The target was a Nif11 domain-containing protein from Desulfobacter, possibly a single domain of it: MTIQNAINFIRQAQHDNDFRSKLVKADTSQIRQEILDQNDLIFTPEEFEEAYSLTLFKCQHQENADALMAFRMWWIMLYRSPDSGVTSP

The starting binder was a 117-residue nanobody: QVQLQESGGGLVQPGGSLRLSCAASGSSISSFALGWYRQAPGKQRELVAAITDSGVTDYADSVKGRFTISRDNAKNTVYLQMNSLKPEDTAVYYCTALGLFSGEHYWGQGTQVTVSS

Structure prediction before any mutation:
């Protein structure tokens, strides 16, 4: 687990629709974690937030910053989703 | 609103050292990511160093081992210690702060660093 893995995750997932689709289609957090592990992208939530902060700092244009902020919200909502039956409030 | 004022720039010989300071006002820096960019004539602005609100640092490859970023939240100030300076480090250095919720960058006016014999 590393901050660098989280940086790599942001870089890859922000621009790879197929990779994001695989993560969304995972029925459980364990399946999602296995997908990340297979790609050498293991990180903690804290490591993700540090990676996000560094990546956002490097955005020189507001459009890129806005897109990254939306990506973070997407990931947080996905990572916090309940297993199976994810539409439950 | 955050306002940033750089100081510490100047003329220095190759191999020398400078310490840049950036004083923030209008808001506490404790919840901001902070850093330094530089721009040499005819070049695009480039990242030099960044430090997160928790103190995690990142550096451009060209300055690793020579430059050190630090922050002093009690003084509302961020620093860049620049050692072993080279002519290639000649640029205007800009202090920046990032609002993590807004995604807005705040920029100082810049301070000139010139490395020349």
């Amino acid at each position: 687990m590393t901050i660098q893995n989280a940086i790599n995750f942001i870089r890859q997932a922000q621009h790879d629709n197929d990779f994001r689709s695989k993560l969304v289609k995972a029925d459980t957090s364990q399946i999602r974690q296995e997908i990340l592990d297979q790609n050498d992208l293991i990180f903690t939530p804290e490591e993700f937030e540090e990676a996000y902060s560094l990546t956002l700092f490097k955005c020189q244009h507001q459009e890129n910053a806005d897109a990254l902020m939306a990506f973070r919200m997407w990931w947080i909502m996905l990572y916090r989703s309940p297993d199976s039956g994810v539409t439950s409030p | 609103q955050v306002q940033l004022q750089e100081s510490g720039g100047g003329l220095v010989q190759p191999g020398g050292s400078l310490r840049l300071s950036c004083a923030a006002s209008g808001s506490s820096i404790s919840s901001f990511a902070l850093g330094w960019y530089r721009q040499a004539p005819g070049k695009q602005r480039e990242l030099v160093a960044a430090i997160t609100d928790s103190g995690v640092t990142d550096y451009a490859d060209s300055v690793k081992g020579r430059f050190t970023i630090s922050r002093d939240n009690a003084k509302n100030t961020v620093y860049l210690q620049m050692n072993s300076l080279k002519p290639e480090d000649t640029a205007v250095y800009y202090c920046t702060a990032l609002g993590l919720f807004s995604g807005e960058h705040y920029w100082g006016q810049g301070t000139q660093v010139t490395v020349s014999s």

The site was mostly helical, spanning the target's Glu46 to Met69 along with Ile3. The binder's framework residues Tyr37 and Leu47 joined CDR2 and CDR3 around target Phe57, while CDR2 also faced target Glu50, Leu54 and Lys58. Numbering is sequential along each chain and follows no antibody scheme. All structures and binding effects were computed, and none was measured. Each variant was made from, and compared with, the best design up to that point, called the baseline.

The first variant combined Leu34 to Phe, Asp58 to Ser and Ser102 to Arg. Binder Asp58 had lain against target Leu54 and formed a salt bridge with Lys58, while the other two only grazed the target. It ranked far worse, with no reliable binding pose. Losing the charge pair may have contributed, but the replacements could not be separated.

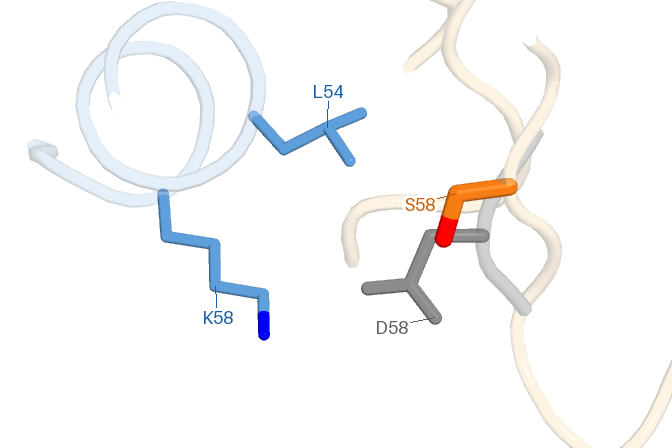
Asp58 to Ser near target Leu54 and Lys58, with the old side chain in gray, the new one in orange and target residues in blue. Dashes in these pictures mark polar contacts in a single prediction; some don't hold up in repeat predictions, and the text doesn't count them.

Ser54 to Arg changed a CDR2 residue that hydrogen-bonded to target Glu50. This was computed to be unfavorable. The arginine rested against Glu50 without forming a salt bridge, and binder Arg45 lost its hydrogen bond to target Gln60. In this setting, the new contact apparently did not repay those lost bonds.

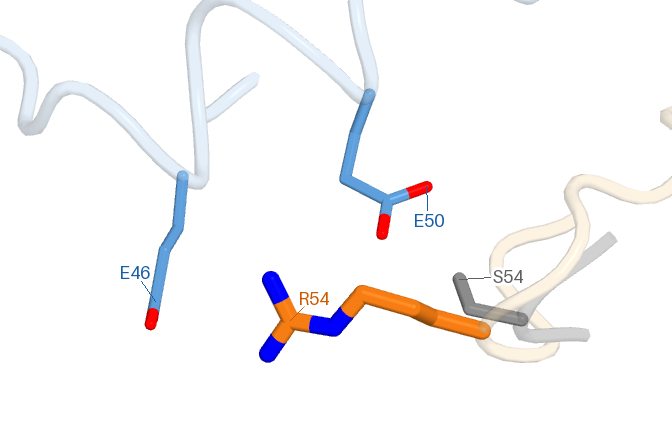
Ser54 to Arg, with target Glu46 and Glu50.

Ala33 to Asp and Gly35 to Asn altered two CDR1 residues that lightly touched target Phe57. The pair ranked far worse and could not be placed with confidence. Larger, polar side chains probably suited the space beside the aromatic ring poorly.

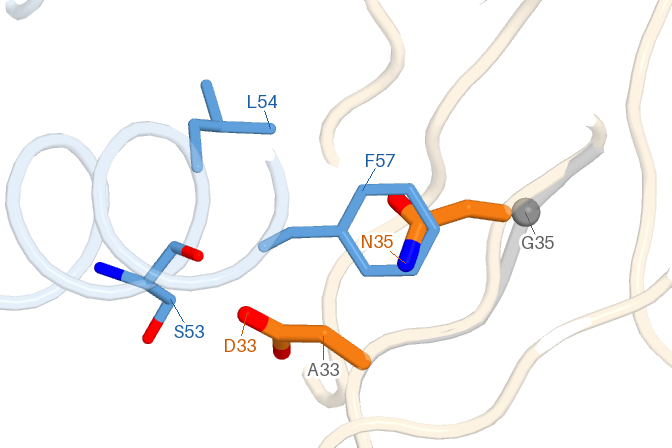
Ala33 to Asp and Gly35 to Asn, laid onto the baseline pose near target Ser53, Leu54 and Phe57.

In CDR2, Ala50 to Leu came with Thr52 to Tyr. The alanine had contacted target Phe57, and the threonine had hydrogen-bonded to Glu50 while sitting against Ser53 and Leu54. The result was computed to be strongly unfavorable, and no convincing complex emerged. Either bulky replacement could have crowded the helix.

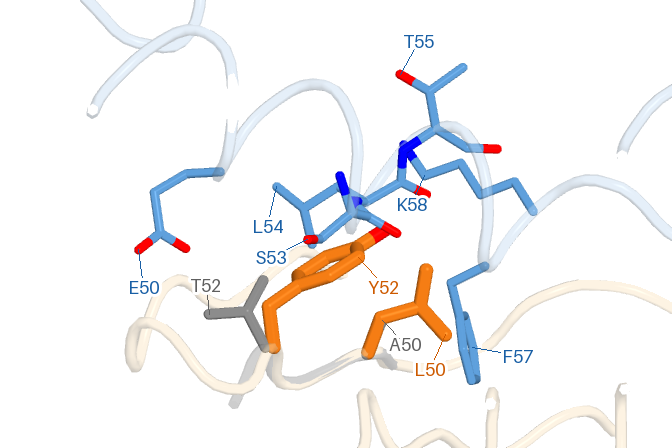
Thr52 to Tyr and Ala50 to Leu, laid onto the baseline pose near target Glu50, Ser53, Leu54 and Phe57.

Gly103 to Leu added a side chain where CDR3 skimmed target Leu56, Gln62, Ala65 and Met69. The variant ranked far worse, leaving the pose uncertain. There may have been no room for leucine, or the loop may have needed a backbone shape that glycine adopts more easily.

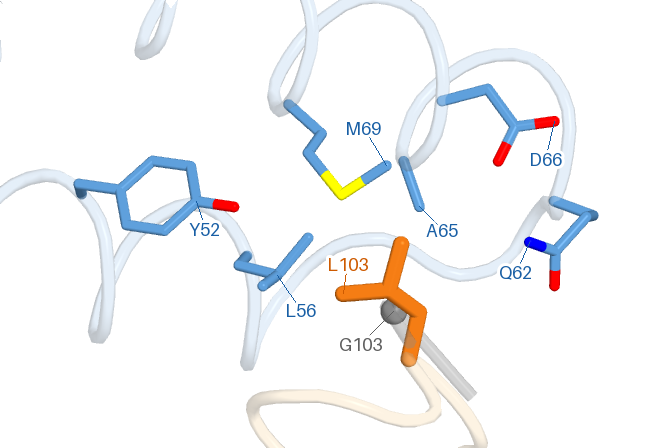
Gly103 to Leu, with target Leu56, Gln62, Ala65 and Met69.

Thr96 to Ser was paired with His105 to Asn. Both original residues had leaned on target Phe57, and the histidine also hydrogen-bonded to the backbone of Phe57 and Cys59. This ranked far worse, without a dependable pose. The two smaller side chains may have left the ring less well covered.

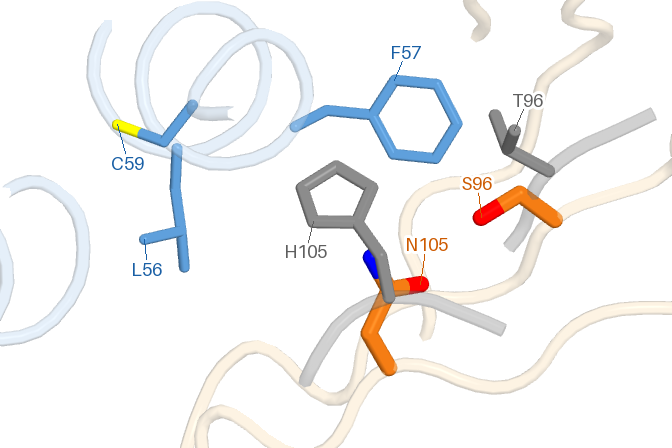
His105 to Asn and Thr96 to Ser, with target Leu56, Phe57 and Cys59.

Ser102 to Ala removed a hydroxyl from a CDR3 residue in marginal contact with target Gln62 and Met69. The change was computed to be highly unfavorable, and the pose became unreliable. Such faint contacts did not explain this, though the serine may have helped shape the loop.

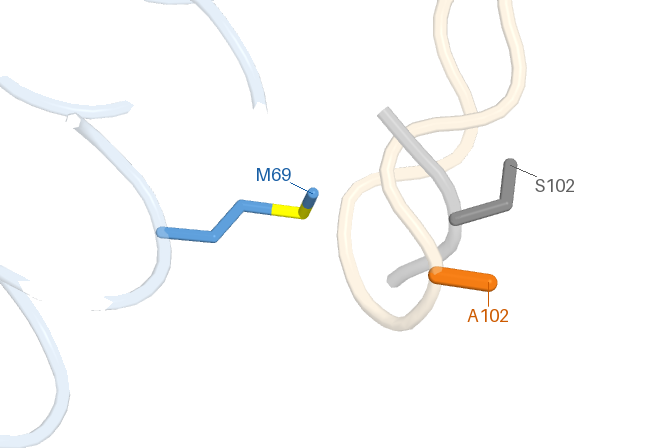
Ser102 to Ala, with target Met69.

Thr52 to Ser and Ser102 to Asn revisited the threonine facing target Glu50, Ser53 and Leu54 and the serine near Gln62 and Met69. Together they ranked far worse, with no trustworthy placement. Serine retained a hydroxyl at position 52, but the missing methyl group, the change at 102, or both could have been responsible.

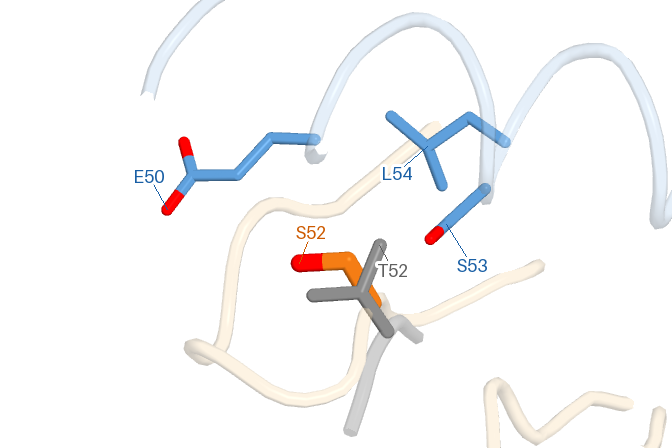
Thr52 to Ser, with target Glu50, Ser53 and Leu54.

Thr96 to Phe and Glu104 to Tyr introduced aromatic rings where the binder had met target Phe57 and brushed Gln62, respectively. The variant ranked far worse and found no settled pose. A phenylalanine at 96 may have competed for the space occupied by the target's own ring.

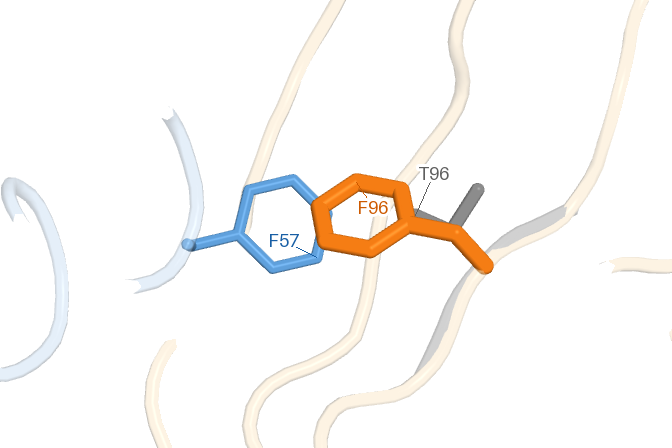
Thr96 to Phe, laid onto the baseline pose beside target Phe57.

Val56 to Thr, Phe101 to Met and His105 to Arg were made together. The valine had contacted target Ile3 and Glu50, the phenylalanine had grazed Met69, and the histidine had lain on Phe57 while bonding to its backbone and that of Cys59. The combination ranked better and became the baseline. Thr56 hydrogen-bonded to target Glu50, Arg105 bonded to the Phe57 backbone, and Met101 remained peripheral. Binder Ala33 also settled against Phe57. A hydroxyl plausibly suited the carboxylate better than a methyl group had, although no single replacement could be credited.

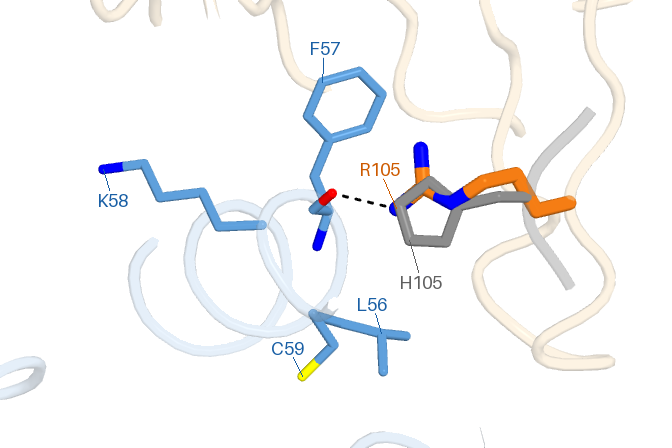
His105 to Arg, with target Leu56, Phe57, Lys58 and Cys59.

Leu100 to Pro changed the CDR3 residue resting on target Ser53. It was computed to be unfavorable. Proline made no lasting target contact, and binder Thr52 also came away from Ser53. New contacts from Thr52 to target Glu50 and from Arg105 to Phe57 apparently did not compensate, and proline may also have constrained the loop.

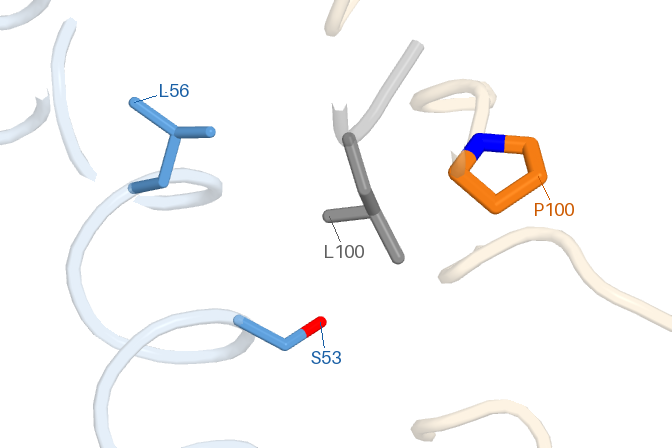
Leu100 to Pro, with target Ser53 and Leu56.

The next variant carried Ser54 to Arg, Thr56 to Ile and Leu100 to Pro. The serine and threonine had both hydrogen-bonded to target Glu50, and the leucine had covered Ser53. It ranked worse. Arg54 did form a salt bridge with Glu50, and Ile56 contacted Ile3 and Glu50, but both hydroxyls were gone. Pro100 and Thr52 again left target Ser53, so the proline was a likely contributor.

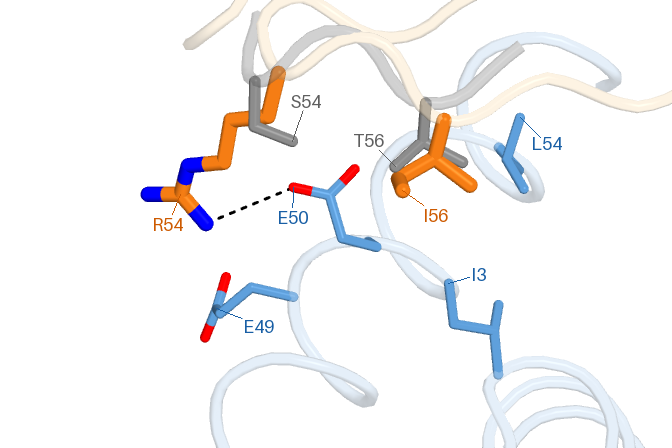
Thr56 to Ile and Ser54 to Arg, with target Ile3, Glu49, Glu50 and Leu54.

Met101 to Ala shortened a side chain that just reached target Met69. The ranking was about the same, and the baseline kept methionine. Alanine had no persistent target contact, suggesting that the methionine added little to the interface.

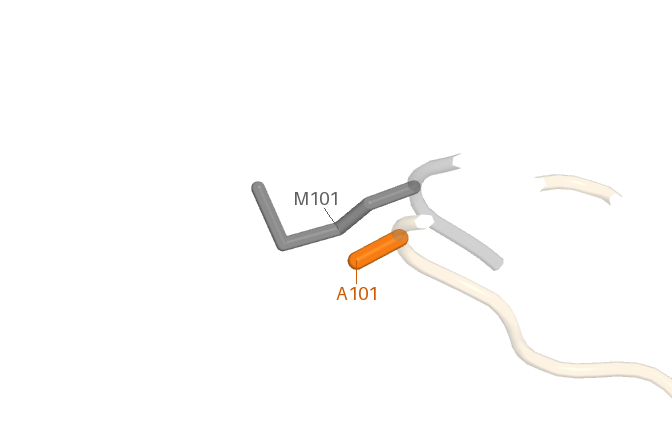
Met101 to Ala, with no target residue close enough to be drawn.

Leu98 to Ile reshaped a CDR3 side chain lying against target Leu56 and Phe57. This was computed to be favorable and was carried forward. Isoleucine kept both contacts, while the binder's Leu100 backbone gained a hydrogen bond to target Tyr52 and Arg105 gained one to the Leu56 backbone. Branching closer to the main chain may have positioned the loop better against the helix.

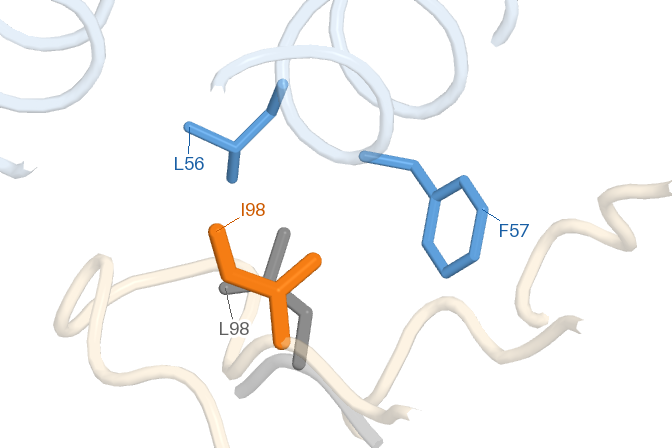
Leu98 to Ile, with target Leu56 and Phe57.

Gly99 to Arg placed a long, charged side chain at a position that only skirted target Leu56. The change was computed to be roughly neutral and was not kept. Arginine made similarly faint contact, probably because it pointed toward solvent.

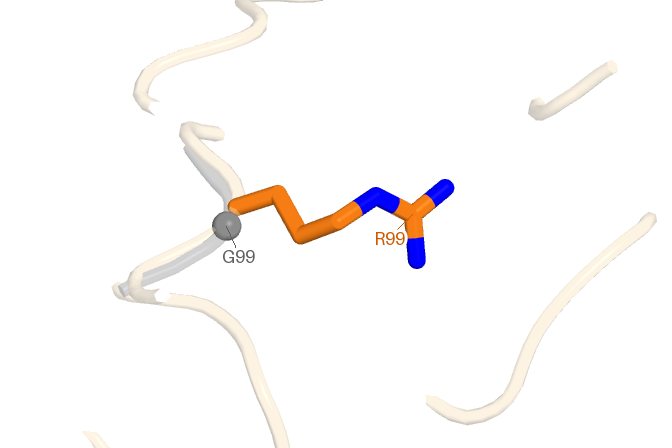
Gly99 to Arg, with no target residue near enough to be drawn.

Ile29 to Val accompanied Ser54 to Arg. The CDR1 isoleucine had no regular target contact, while the serine hydrogen-bonded to target Glu50. The pair ranked better and formed the new baseline. Val29 stayed off the interface, and Arg54 lay against Glu50 without a salt bridge. These contacts did not explain the gain. Since Arg54 alone had been unfavorable earlier, either Val29 or the changed surroundings, now including Thr56, may have made the difference.

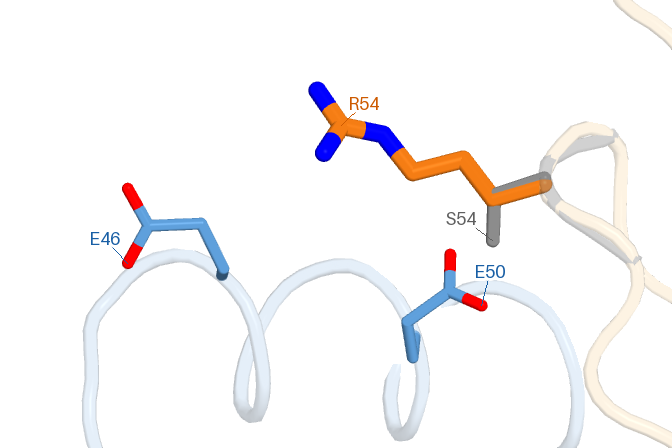
Ser54 to Arg, shown beside target Glu46 and Glu50.

Thr96 to Ser, Leu100 to Ile and Arg105 to Val all fell in CDR3. Thr96 had contacted target Phe57, and Leu100 had rested on Ser53 while bonding to Tyr52 through its backbone. Arg105 by then hydrogen-bonded to the backbone of target Leu56, Phe57 and Cys59. The variant ranked far worse. Ser96 and Ile100 preserved their predecessors' contacts, with Ile100 also lying against Tyr52, but Val105 lost hold of the target and binder Thr52 no longer nestled against Glu50. Valine's side chain cannot donate hydrogen bonds, making it the likeliest cause, though it was not tested alone.

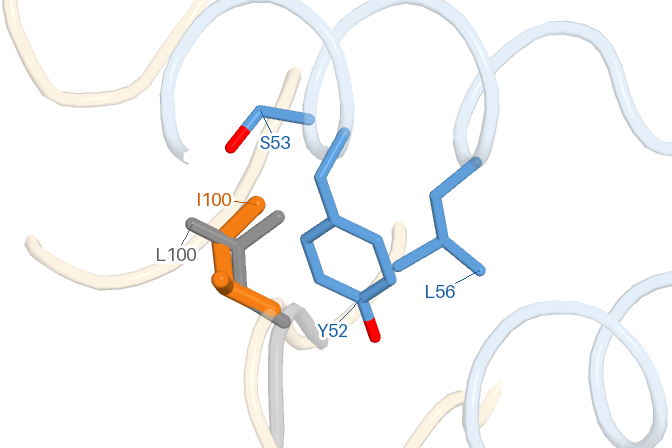
Leu100 to Ile, with target Tyr52, Ser53 and Leu56.

Ile98 to Leu restored the original residue at the position contacting target Leu56 and Phe57. The reversal was computed to be unfavorable. Leucine reached the same residues, but the binder's Gly103 backbone lost a hydrogen bond to target Gln62. This again suggested that isoleucine acted through the placement of the loop.

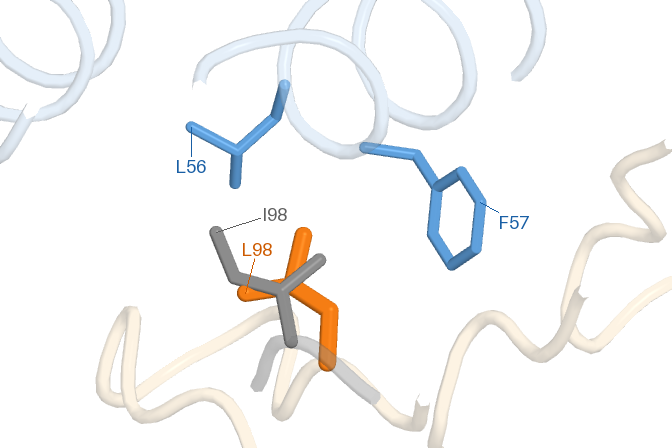
Ile98 to Leu, with target Leu56 and Phe57.

Ala33 to Leu, Gly35 to Met and Asp53 to Gln were combined. The alanine had sat against target Phe57, the glycine had only brushed it, and the aspartate had been near the like-charged Glu50. This ranked far worse, with no credible pose. Any relief of charge repulsion may have been outweighed by crowding at Phe57. Nonpolar additions at 33 and 35 fared as poorly as the polar ones had, pointing to size as the probable problem.

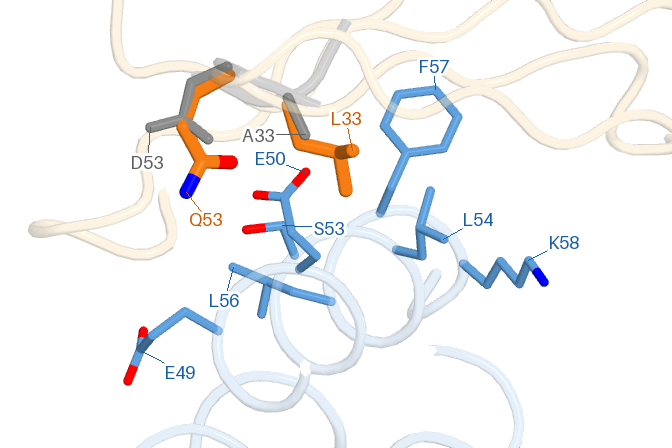
Ala33 to Leu and Asp53 to Gln, laid onto the baseline pose near target Glu50, Ser53, Leu54 and Phe57.

The best design overall carried Ile29 to Val, Ser54 to Arg, Val56 to Thr, Leu98 to Ile, Phe101 to Met and His105 to Arg. It ranked far better than the start, and its predicted interface was moderately confident.

Its sequence was: QVQLQESGGGLVQPGGSLRLSCAASGSSVSSFALGWYRQAPGKQRELVAAITDRGTTDYADSVKGRFTISRDNAKNTVYLQMNSLKPEDTAVYYCTAIGLMSGERYWGQGTQVTVSS

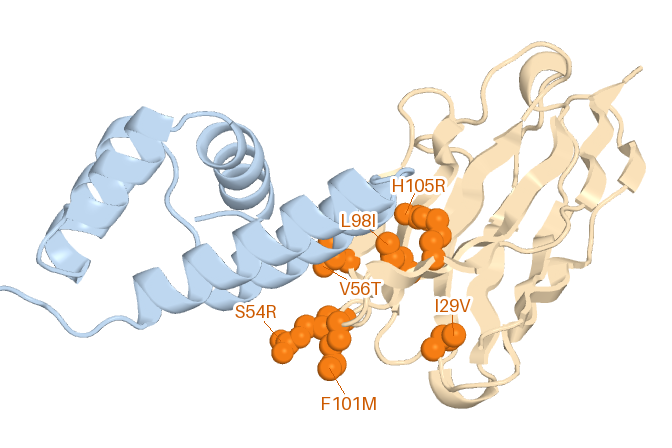
The final complex, with the target in pale blue, the binder in pale orange and the side chains that differ from the start as orange spheres.

The predictions favored a close-fitting pocket around target Phe57, lined by binder Ala33, Tyr37, Leu47, Ala50, Thr96 and Ile98. Isoleucine was preferred to leucine at 98 in both directions. Variants with added bulk at 33, 35, 50, 52 or 96 all fared badly, although each carried more than one replacement.

Beside that pocket, the favored design offered hydrogen-bond donors to the target's Leu56, Phe57 and Cys59 backbone through Arg105. It met target Glu50 with the small hydroxyl-bearing Thr52 and Thr56, and paired binder Asp58 with target Lys58. Arg54 depended on context, and the benefit of removing the charge on Asp53 remained unresolved.

In CDR3, the predictions favored Leu100 against target Ser53 and the retention of Ser102 and Gly103. Proline at 100, alanine at 102 and leucine at 103 were each computed to be unfavorable on their own, so faint target contact did not make a position safe to change. Positions 99 and 101 tolerated the replacements tried and appeared to offer the most freedom.